Nanobody substitutions against SecA

The target is the preprotein translocase subunit SecA from Bacillales, in a sequence that may represent just one domain.

Target sequence: MFAVHFMEKNMVILTQVLRDIPSIDDDLKIKGRKGKVINVQETEENGIQVQVEFEKVVDKSKTSVKDLGKKKRK

Starting nanobody: QVQLQESGGGLVQAGGSLRLSCAASGRTISGFNMGWYRQAPGKEREFVATIDTDGDTNYADSVKGRFTISRDNAKNTVYLQMNSLKPEDTAVYYCAASDNDILFRSGRLESLWQYWGQGTQVTVSS

The predicted pose of the binder on its target:
């Protein structure tokens, strides 16, 4: 079992106890945000730091397409 | 705890269709990410499809356009509609569930799935 710390830049956003270690280029979703593993680093005492780069928000007009996805949420 | 039971497997001719069901008991699935995996004899278990709590879906490339995952939270059931079946789709199909805040979209890190069904056999003859 490893303490896996998922990080955005230098901030831990989620910690999980996992049997498996993530790999670079894994695609994931954390709390509704899509991202990709860009770095994995072991720390002492079975700690793993996983750097995640989240998808950029596509440039969106503040006056357009605001709610199409909301109707599909459950 | 959650128990998962798959059904709907069987023997089908190539080009045919089947719908698998995964009935959950113990807890409602509305807060769970759900997934389907399959394992052919002598092969590693492979990702087939996921559906998250928001209804967002993802599929393995080998099944895109042919398989559809869906959920019915009122019936506490997840489905896999399999169309245009091929002999290579022959496998035991497993349902999985997790209420974690994290989902690996390609189905990697199978240890994140907290509950697994017993599997249902699907056999596609040519």
């Amino acid at each position: 079992m490893f303490a896996v710390h998922f990080m955005e830049k230098n901030m831990v956003i989620l910690t999980q106890v996992l049997r498996d270690i993530p790999s670079i280029d894994d695609d994931l979703k954390i709390k509704g945000r899509k991202g990709k593993v860009i770095n994995v680093q072991e720390t002492e005492e079975n700690g793993i730091q996983v750097q995640v780069e989240f998808e950029k928000v596509v440039d969106k007009s503040k006056t357009s397409v605001k709610d199409l996805g909301k109707k599909k949420r459950k | 705890q959650v128990q998962l039971q798959e059904s709907g497997g069987g023997l089908v001719q190539a080009g045919g269709s089947l719908r698998l069901s995964c009935a959950a008991s113990g807890r409602t699935i509305s807060g769970f990410n759900m997934g389907w995996y399959r394992q052919a004899p002598g092969k590693e278990r492979e990702f087939v499809a996921t559906i998250d709590t928001d209804g967002d879906t993802n599929y393995a490339d080998s099944v895109k356009g042919r398989f559809t995952i869906s959920r019915d939270n009122a019936k506490n059931t997840v489905y896999l509609q399999m169309n245009s079946l091929k002999p290579e789709d022959t496998a035991v199909y497993y349902c999985a569930a997790s209420d974690n805040d994290i989902l690996f979209r390609s189905g990697r890190l199978e240890s994140l799935w907290q509950y697994w069904g017993q599997g249902t056999q699907v056999t596609v003859s040519s």

The site combines hydrophobic strand residues (Phe6, Leu14, Leu18, Leu28, Ile30) with charged ones (Asp26, Asp27, Lys29, Lys34) and a loop from Arg19 to Ser23. The nanobody's CDR3 pairs backbone to backbone with target Asp27, Lys29 and Lys31, while CDR2 aspartates meet target Lys29. Numbering is sequential along each chain. Every structure and binding outcome here comes from computation rather than experiment.

1. Introduced together, isoleucine 102 to lysine and arginine 108 to histidine are a predicted setback for binding. In the parent's CDR3, Ile102 rests against target Phe6, Leu14, Gln16 and Ile30, and Arg108 bonds to target Ser23 and Asp26. The variant cannot be placed reliably, but a charge in the hydrophobic patch and a weakened salt bridge could both hurt.

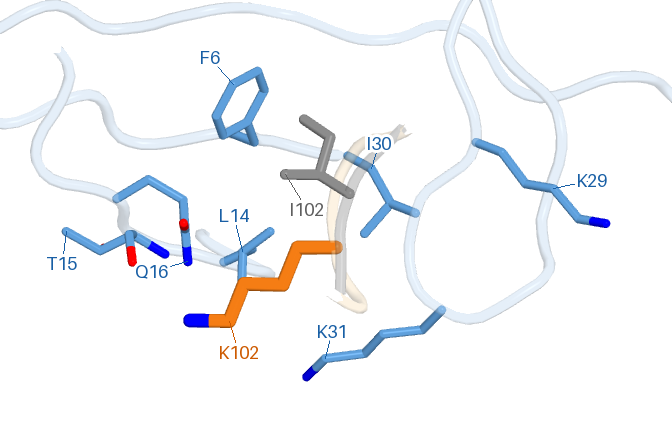
Isoleucine 102 to lysine, overlaid on the parent's pose near target Phe6, Leu14 and Ile30, with the old side chain gray, the new orange and target residues blue. Dashes in these pictures mark polar contacts in a single prediction; the text follows the consensus of the predictions, so the two can differ.

2. With aspartate 99 to asparagine and arginine 105 to leucine, the modelled interface is better than the parent's. Neither residue at CDR3 position 99 touches the target consistently. Leu105 keeps the backbone bond to target Asp27 and the packing against Asp27 and Leu28, without arginine's positive charge beside target Lys34. That relief may explain the gain, although neither substitution is tested alone. Both are carried forward.

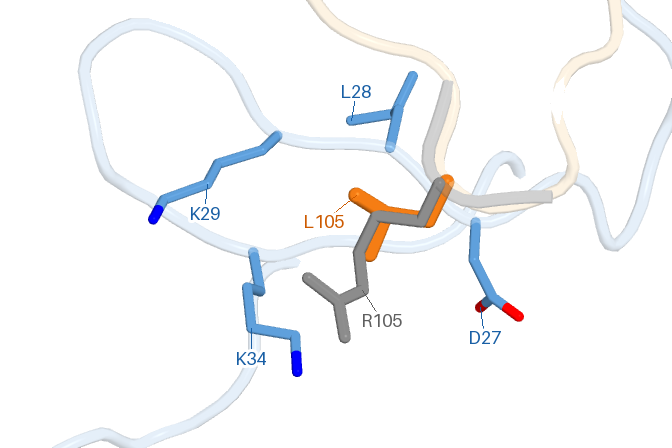
Arginine 105 to leucine, beside target Asp27, Leu28 and Lys34.

3. Changing aspartate 56 to serine and serine 111 to asparagine is predicted to destabilize the complex. Asp56 in CDR2 forms a salt bridge with target Lys29, whereas Ser111 in CDR3 only grazes target Leu18, Arg19 and Asp20. No dependable pose emerges, so blaming the lost charge is an inference.

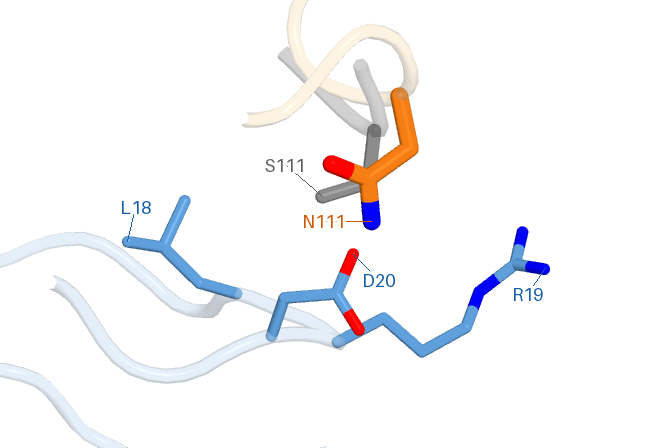
Serine 111 to asparagine, near target Leu18, Arg19 and Asp20.

4. In this binder, aspartate 56 to glutamate with asparagine 100 to leucine boosts predicted binding. The longer Glu56 reaches target Lys34 as well as Lys29. In CDR3, Leu100 settles against target Gln16, which asparagine only brushed, while Ile102 gives up its contact there. Either substitution could supply the gain, and this design becomes the parent.

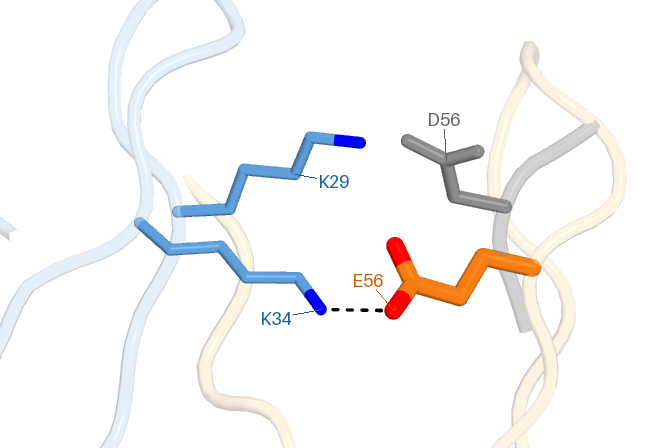
Aspartate 56 to glutamate, with target Lys29 and Lys34.

5. Binding after glutamate 56 to alanine and leucine 105 to phenylalanine is expected to fall sharply. Alanine cannot form the salt bridges to target Lys29 and Lys34, and a rigid ring may fit poorly where leucine lies against target Asp27 and Leu28. Without a trustworthy pose, both explanations remain tentative.

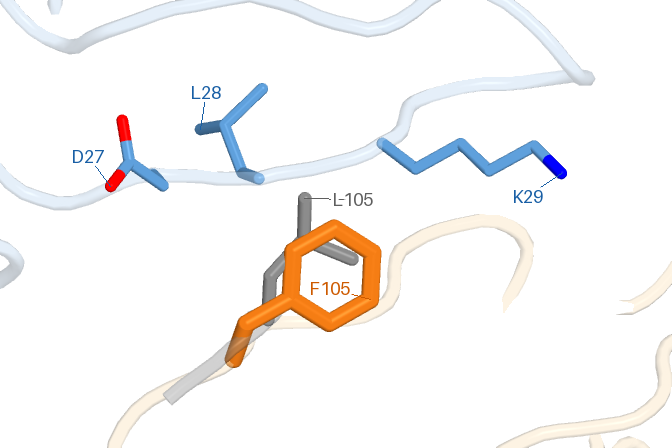
Leucine 105 to phenylalanine, beside target Asp27, Leu28 and Lys29.

6. Introduced into CDR3, leucine 103 to serine and leucine 105 to aspartate are a setback for computed binding. Their backbone bonds to target Lys29 and Asp27 survive, and binder Ser111 gains a hydrogen bond to target Asp20. However, Asp105 loses contact with target Leu28 and puts a negative charge beside Asp27, a plausible source of the penalty.

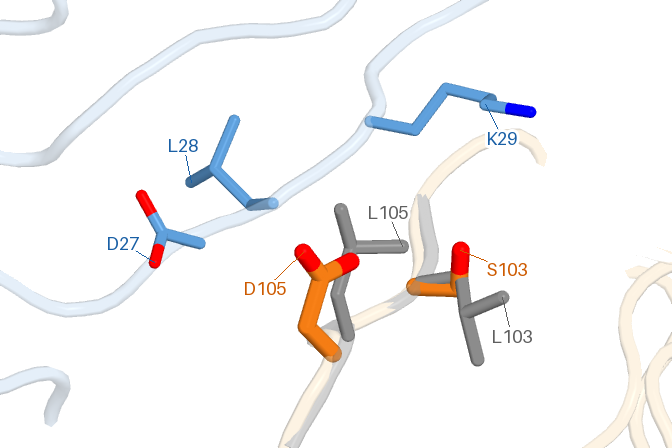
Leucine 103 to serine and leucine 105 to aspartate, along target Asp27, Leu28 and Lys29.

7. With isoleucine 102 to arginine and leucine 109 to asparagine, the predicted interface is far worse than the parent's. Ile102 normally covers target Phe6, Leu14 and Ile30, and Leu109, further along CDR3, lies against target Asp20 and Pro22. The variant's placement is uncertain, but making two hydrophobic contact residues polar probably costs packing.

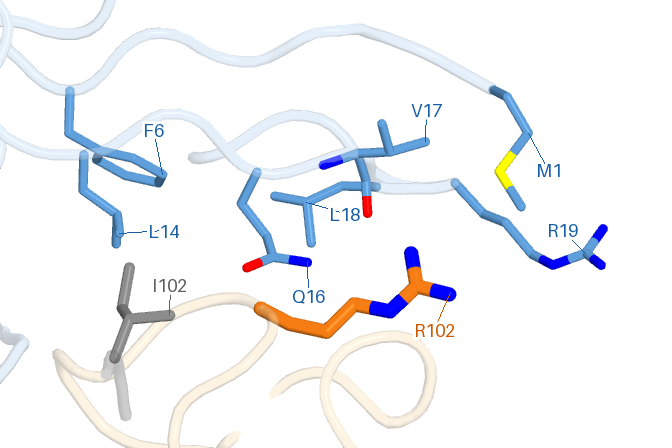
Isoleucine 102 to arginine, overlaid on the parent's pose near target Phe6, Leu14, Gln16 and Leu18.

8. Changing arginine 108 to leucine and serine 111 to leucine greatly destabilizes the modelled complex. Leucine can replace neither Arg108's hydrogen bond to target Ser23 nor its salt bridge to target Asp26. At 111 it adds bulk where serine only skims the target loop. There is no reliable structure to separate these effects.

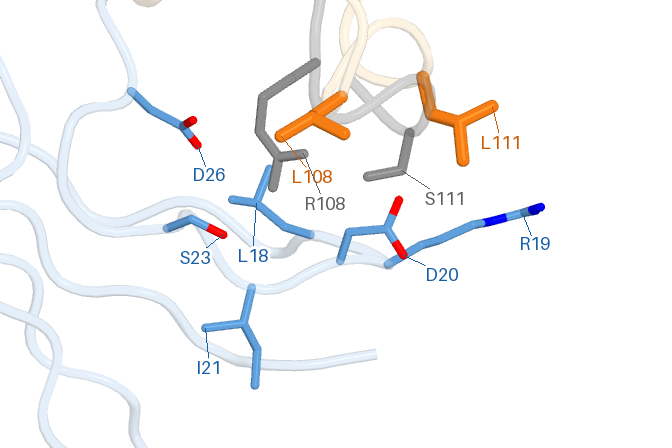
Arginine 108 and serine 111 each changed to leucine, near target Arg19, Asp20, Ser23 and Asp26.

9. In this binder, serine 98 to threonine with leucine 105 to glycine reduces predicted binding. CDR3 position 98 makes no persistent contact either way. Gly105 keeps the backbone bond to target Asp27 but has no side chain to lay against Asp27 and Leu28. New contacts, from binder Ile102 to target Leu28 and from binder Glu110 and Ser111 to target Asp20, apparently fail to compensate.

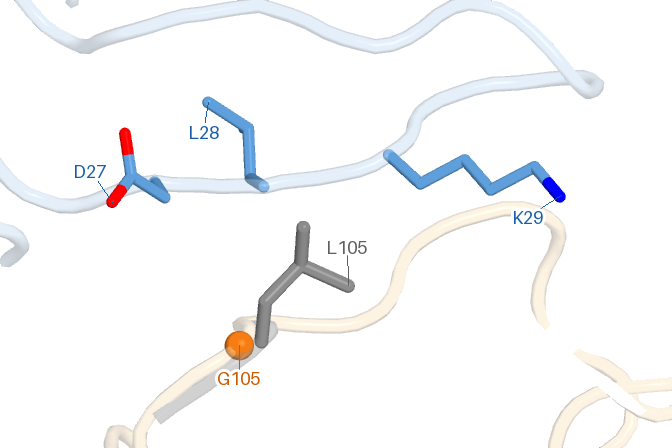
Leucine 105 to glycine, beside target Asp27, Leu28 and Lys29.

10. Binding after isoleucine 102 to valine is predicted to be about unchanged. Valine still meets target Phe6, Leu14 and Ile30 and adds Leu28, while binder Asp101 picks up target Leu14. The patch seems to accept either branched hydrophobic residue, and the parent keeps isoleucine.

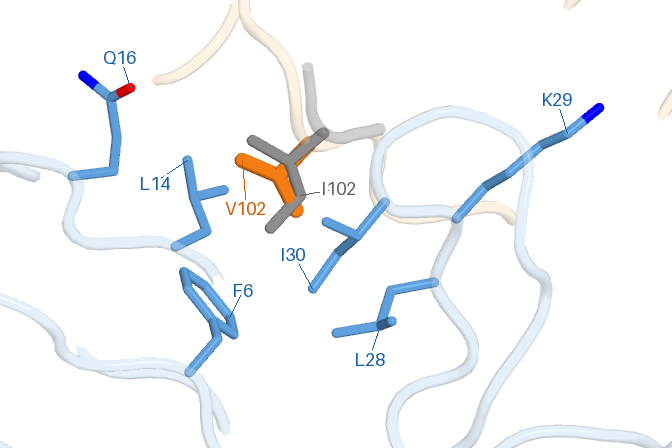
Isoleucine 102 to valine, among target Phe6, Leu14, Leu28 and Ile30.

11. Introduced together, glutamate 56 to leucine and leucine 103 to alanine are a large predicted setback. Leu56 loses both salt bridges to the target lysines and finds no lasting contact in exchange. Ala103 retains its backbone bond to target Lys29. The contacts therefore point toward position 56, though a cost from shortening 103 cannot be excluded.

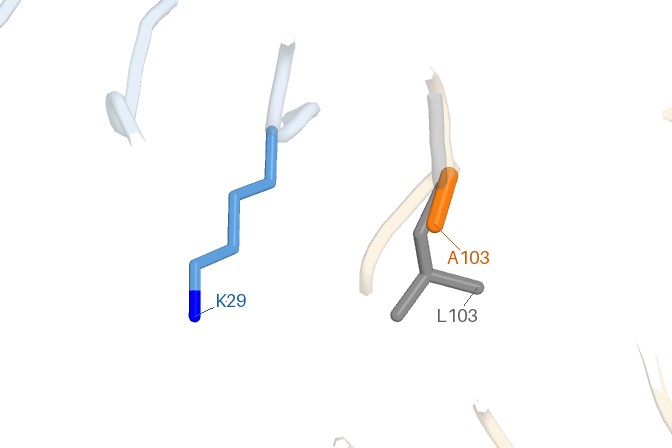
Leucine 103 to alanine, with target Lys29.

12. With aspartate 52 to tryptophan and arginine 108 to aspartate, the computed interface falls far below the parent's. In CDR2, Trp52 leans on target Lys29 where aspartate made a salt bridge. Asp108 lets go of target Ser23 and Asp26, perhaps repelled by the latter. Losing two charge pairs at once probably accounts for the drop.

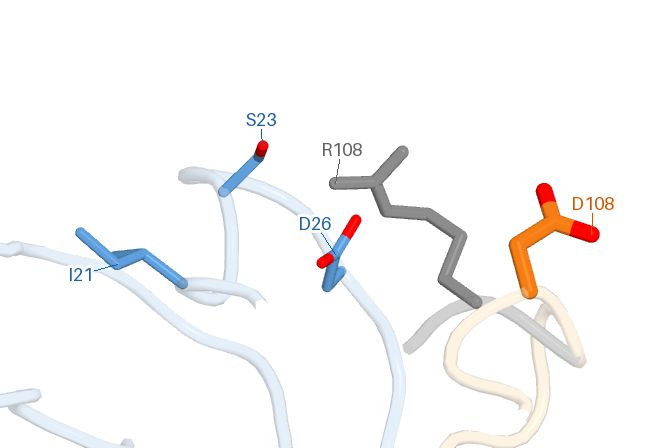
Arginine 108 to aspartate, near target Ile21, Ser23 and Asp26.

13. Changing aspartate 52 to tyrosine and leucine 103 to glutamate is expected to destabilize the complex severely. Both parent residues engage target Lys29, Asp52 by charge and Leu103 through its backbone. Tyrosine cannot keep that salt bridge, but the variant has no convincing pose, and the part played by Glu103 is unresolved.

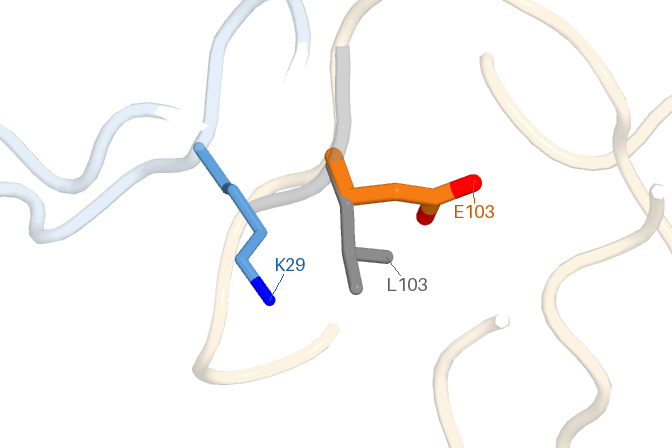
Leucine 103 to glutamate, with target Lys29.

14. In this binder, aspartate 52 to glutamate reduces modelled binding. Glu52 still pairs with target Lys29, but binder Asp54 loses its own salt bridge to that lysine, and Glu56 loses target Lys34. The extra methylene seems to disturb the acidic cluster in CDR2, outweighing new contacts from Leu105 to target Lys34 and from Ser111 to target Asp20.

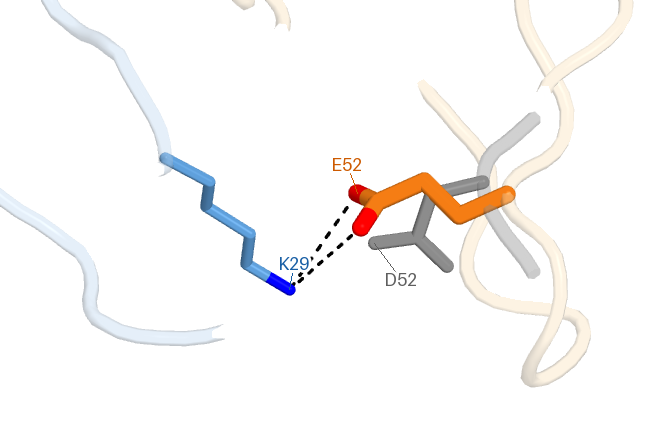
Aspartate 52 to glutamate, with target Lys29.

15. Binding after leucine 100 to isoleucine and arginine 108 to lysine is expected to stay much the same. Ile100 still touches target Gln16, and Lys108 reproduces arginine's bonds to target Ser23 and Asp26, suggesting that either long cation serves. Binder Ser111 gains a hydrogen bond to target Asp20, but neither substitution is carried forward.

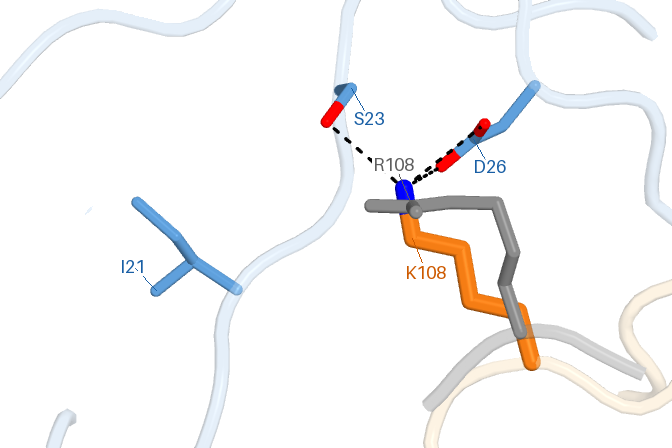
Arginine 108 to lysine, near target Ile21, Ser23 and Asp26.

16. Introduced alone, leucine 109 to phenylalanine is an improvement for predicted binding. Leucine reaches target Asp20 and Pro22, whereas the ring also covers Leu18 and Ile21, and binder Leu112 gains contact with target Gln16. The broader side chain probably buries more nonpolar surface where the target strand runs into the loop. This design becomes the parent.

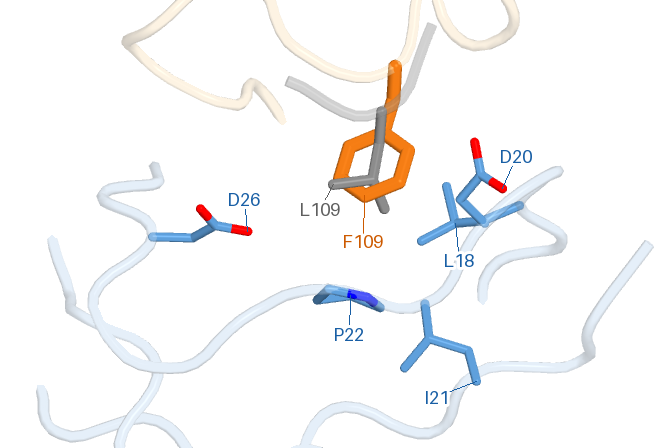
Leucine 109 to phenylalanine, near target Leu18, Asp20, Ile21 and Pro22.

17. With phenylalanine 109 to glycine, the modelled interface is worse than the parent's. The ring's contacts with target Leu18, Asp20, Ile21 and Pro22 all disappear, supporting the view that side-chain packing matters here. Glycine may also loosen CDR3. Phe109 stays.

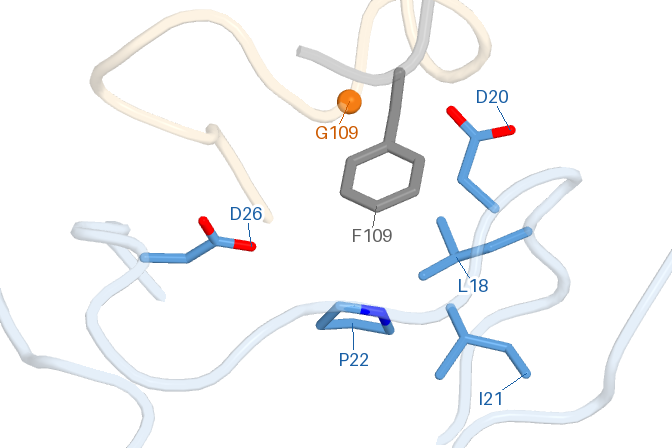
Phenylalanine 109 to glycine, near target Leu18, Asp20, Ile21 and Pro22.

The best overall is design 16, carrying Glu56, Asn99, Leu100, Leu105 and Phe109. Its interface is modelled with confidence, and it is predicted to bind far better than the starting nanobody.

Final sequence: QVQLQESGGGLVQAGGSLRLSCAASGRTISGFNMGWYRQAPGKEREFVATIDTDGETNYADSVKGRFTISRDNAKNTVYLQMNSLKPEDTAVYYCAASNLDILFLSGRFESLWQYWGQGTQVTVSS

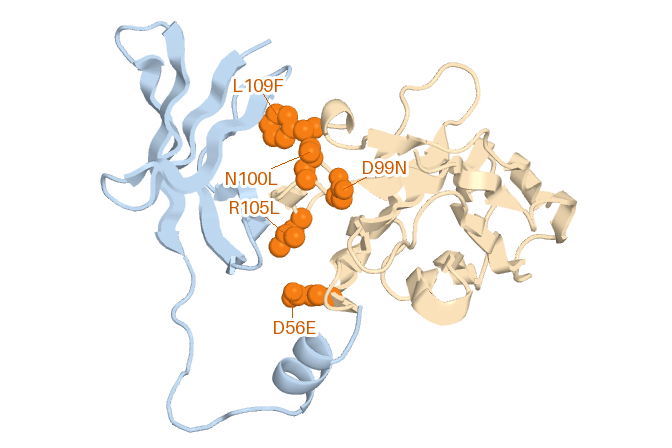
The whole final complex, with the target pale blue, the binder pale orange and side chains that differ from the start as orange spheres.

Against this target, the predictions favor a CDR3 whose backbone at 101, 103 and 105 pairs with target Lys31, Lys29 and Asp27, supported by hydrophobic side chains. That means isoleucine or valine at 102, leucine at 105 and phenylalanine at 109. Binder Phe104 and Leu112 add packing but are never varied. Asn99 and Leu100 arrive alongside other substitutions and hold no steady contact in the final model, so their value is uncertain.

The predictions also favor complementary charges: arginine or lysine at 108 for target Ser23 and Asp26, and binder Asp52, Asp54 and Glu56 around target Lys29, with the shorter acid preferred at 52. They argue against removing the charges at 52, 56 or 108, placing a cation at 102 or either charge at 105, and cutting 105 or 109 back to glycine, though most of these cautions rest on paired substitutions.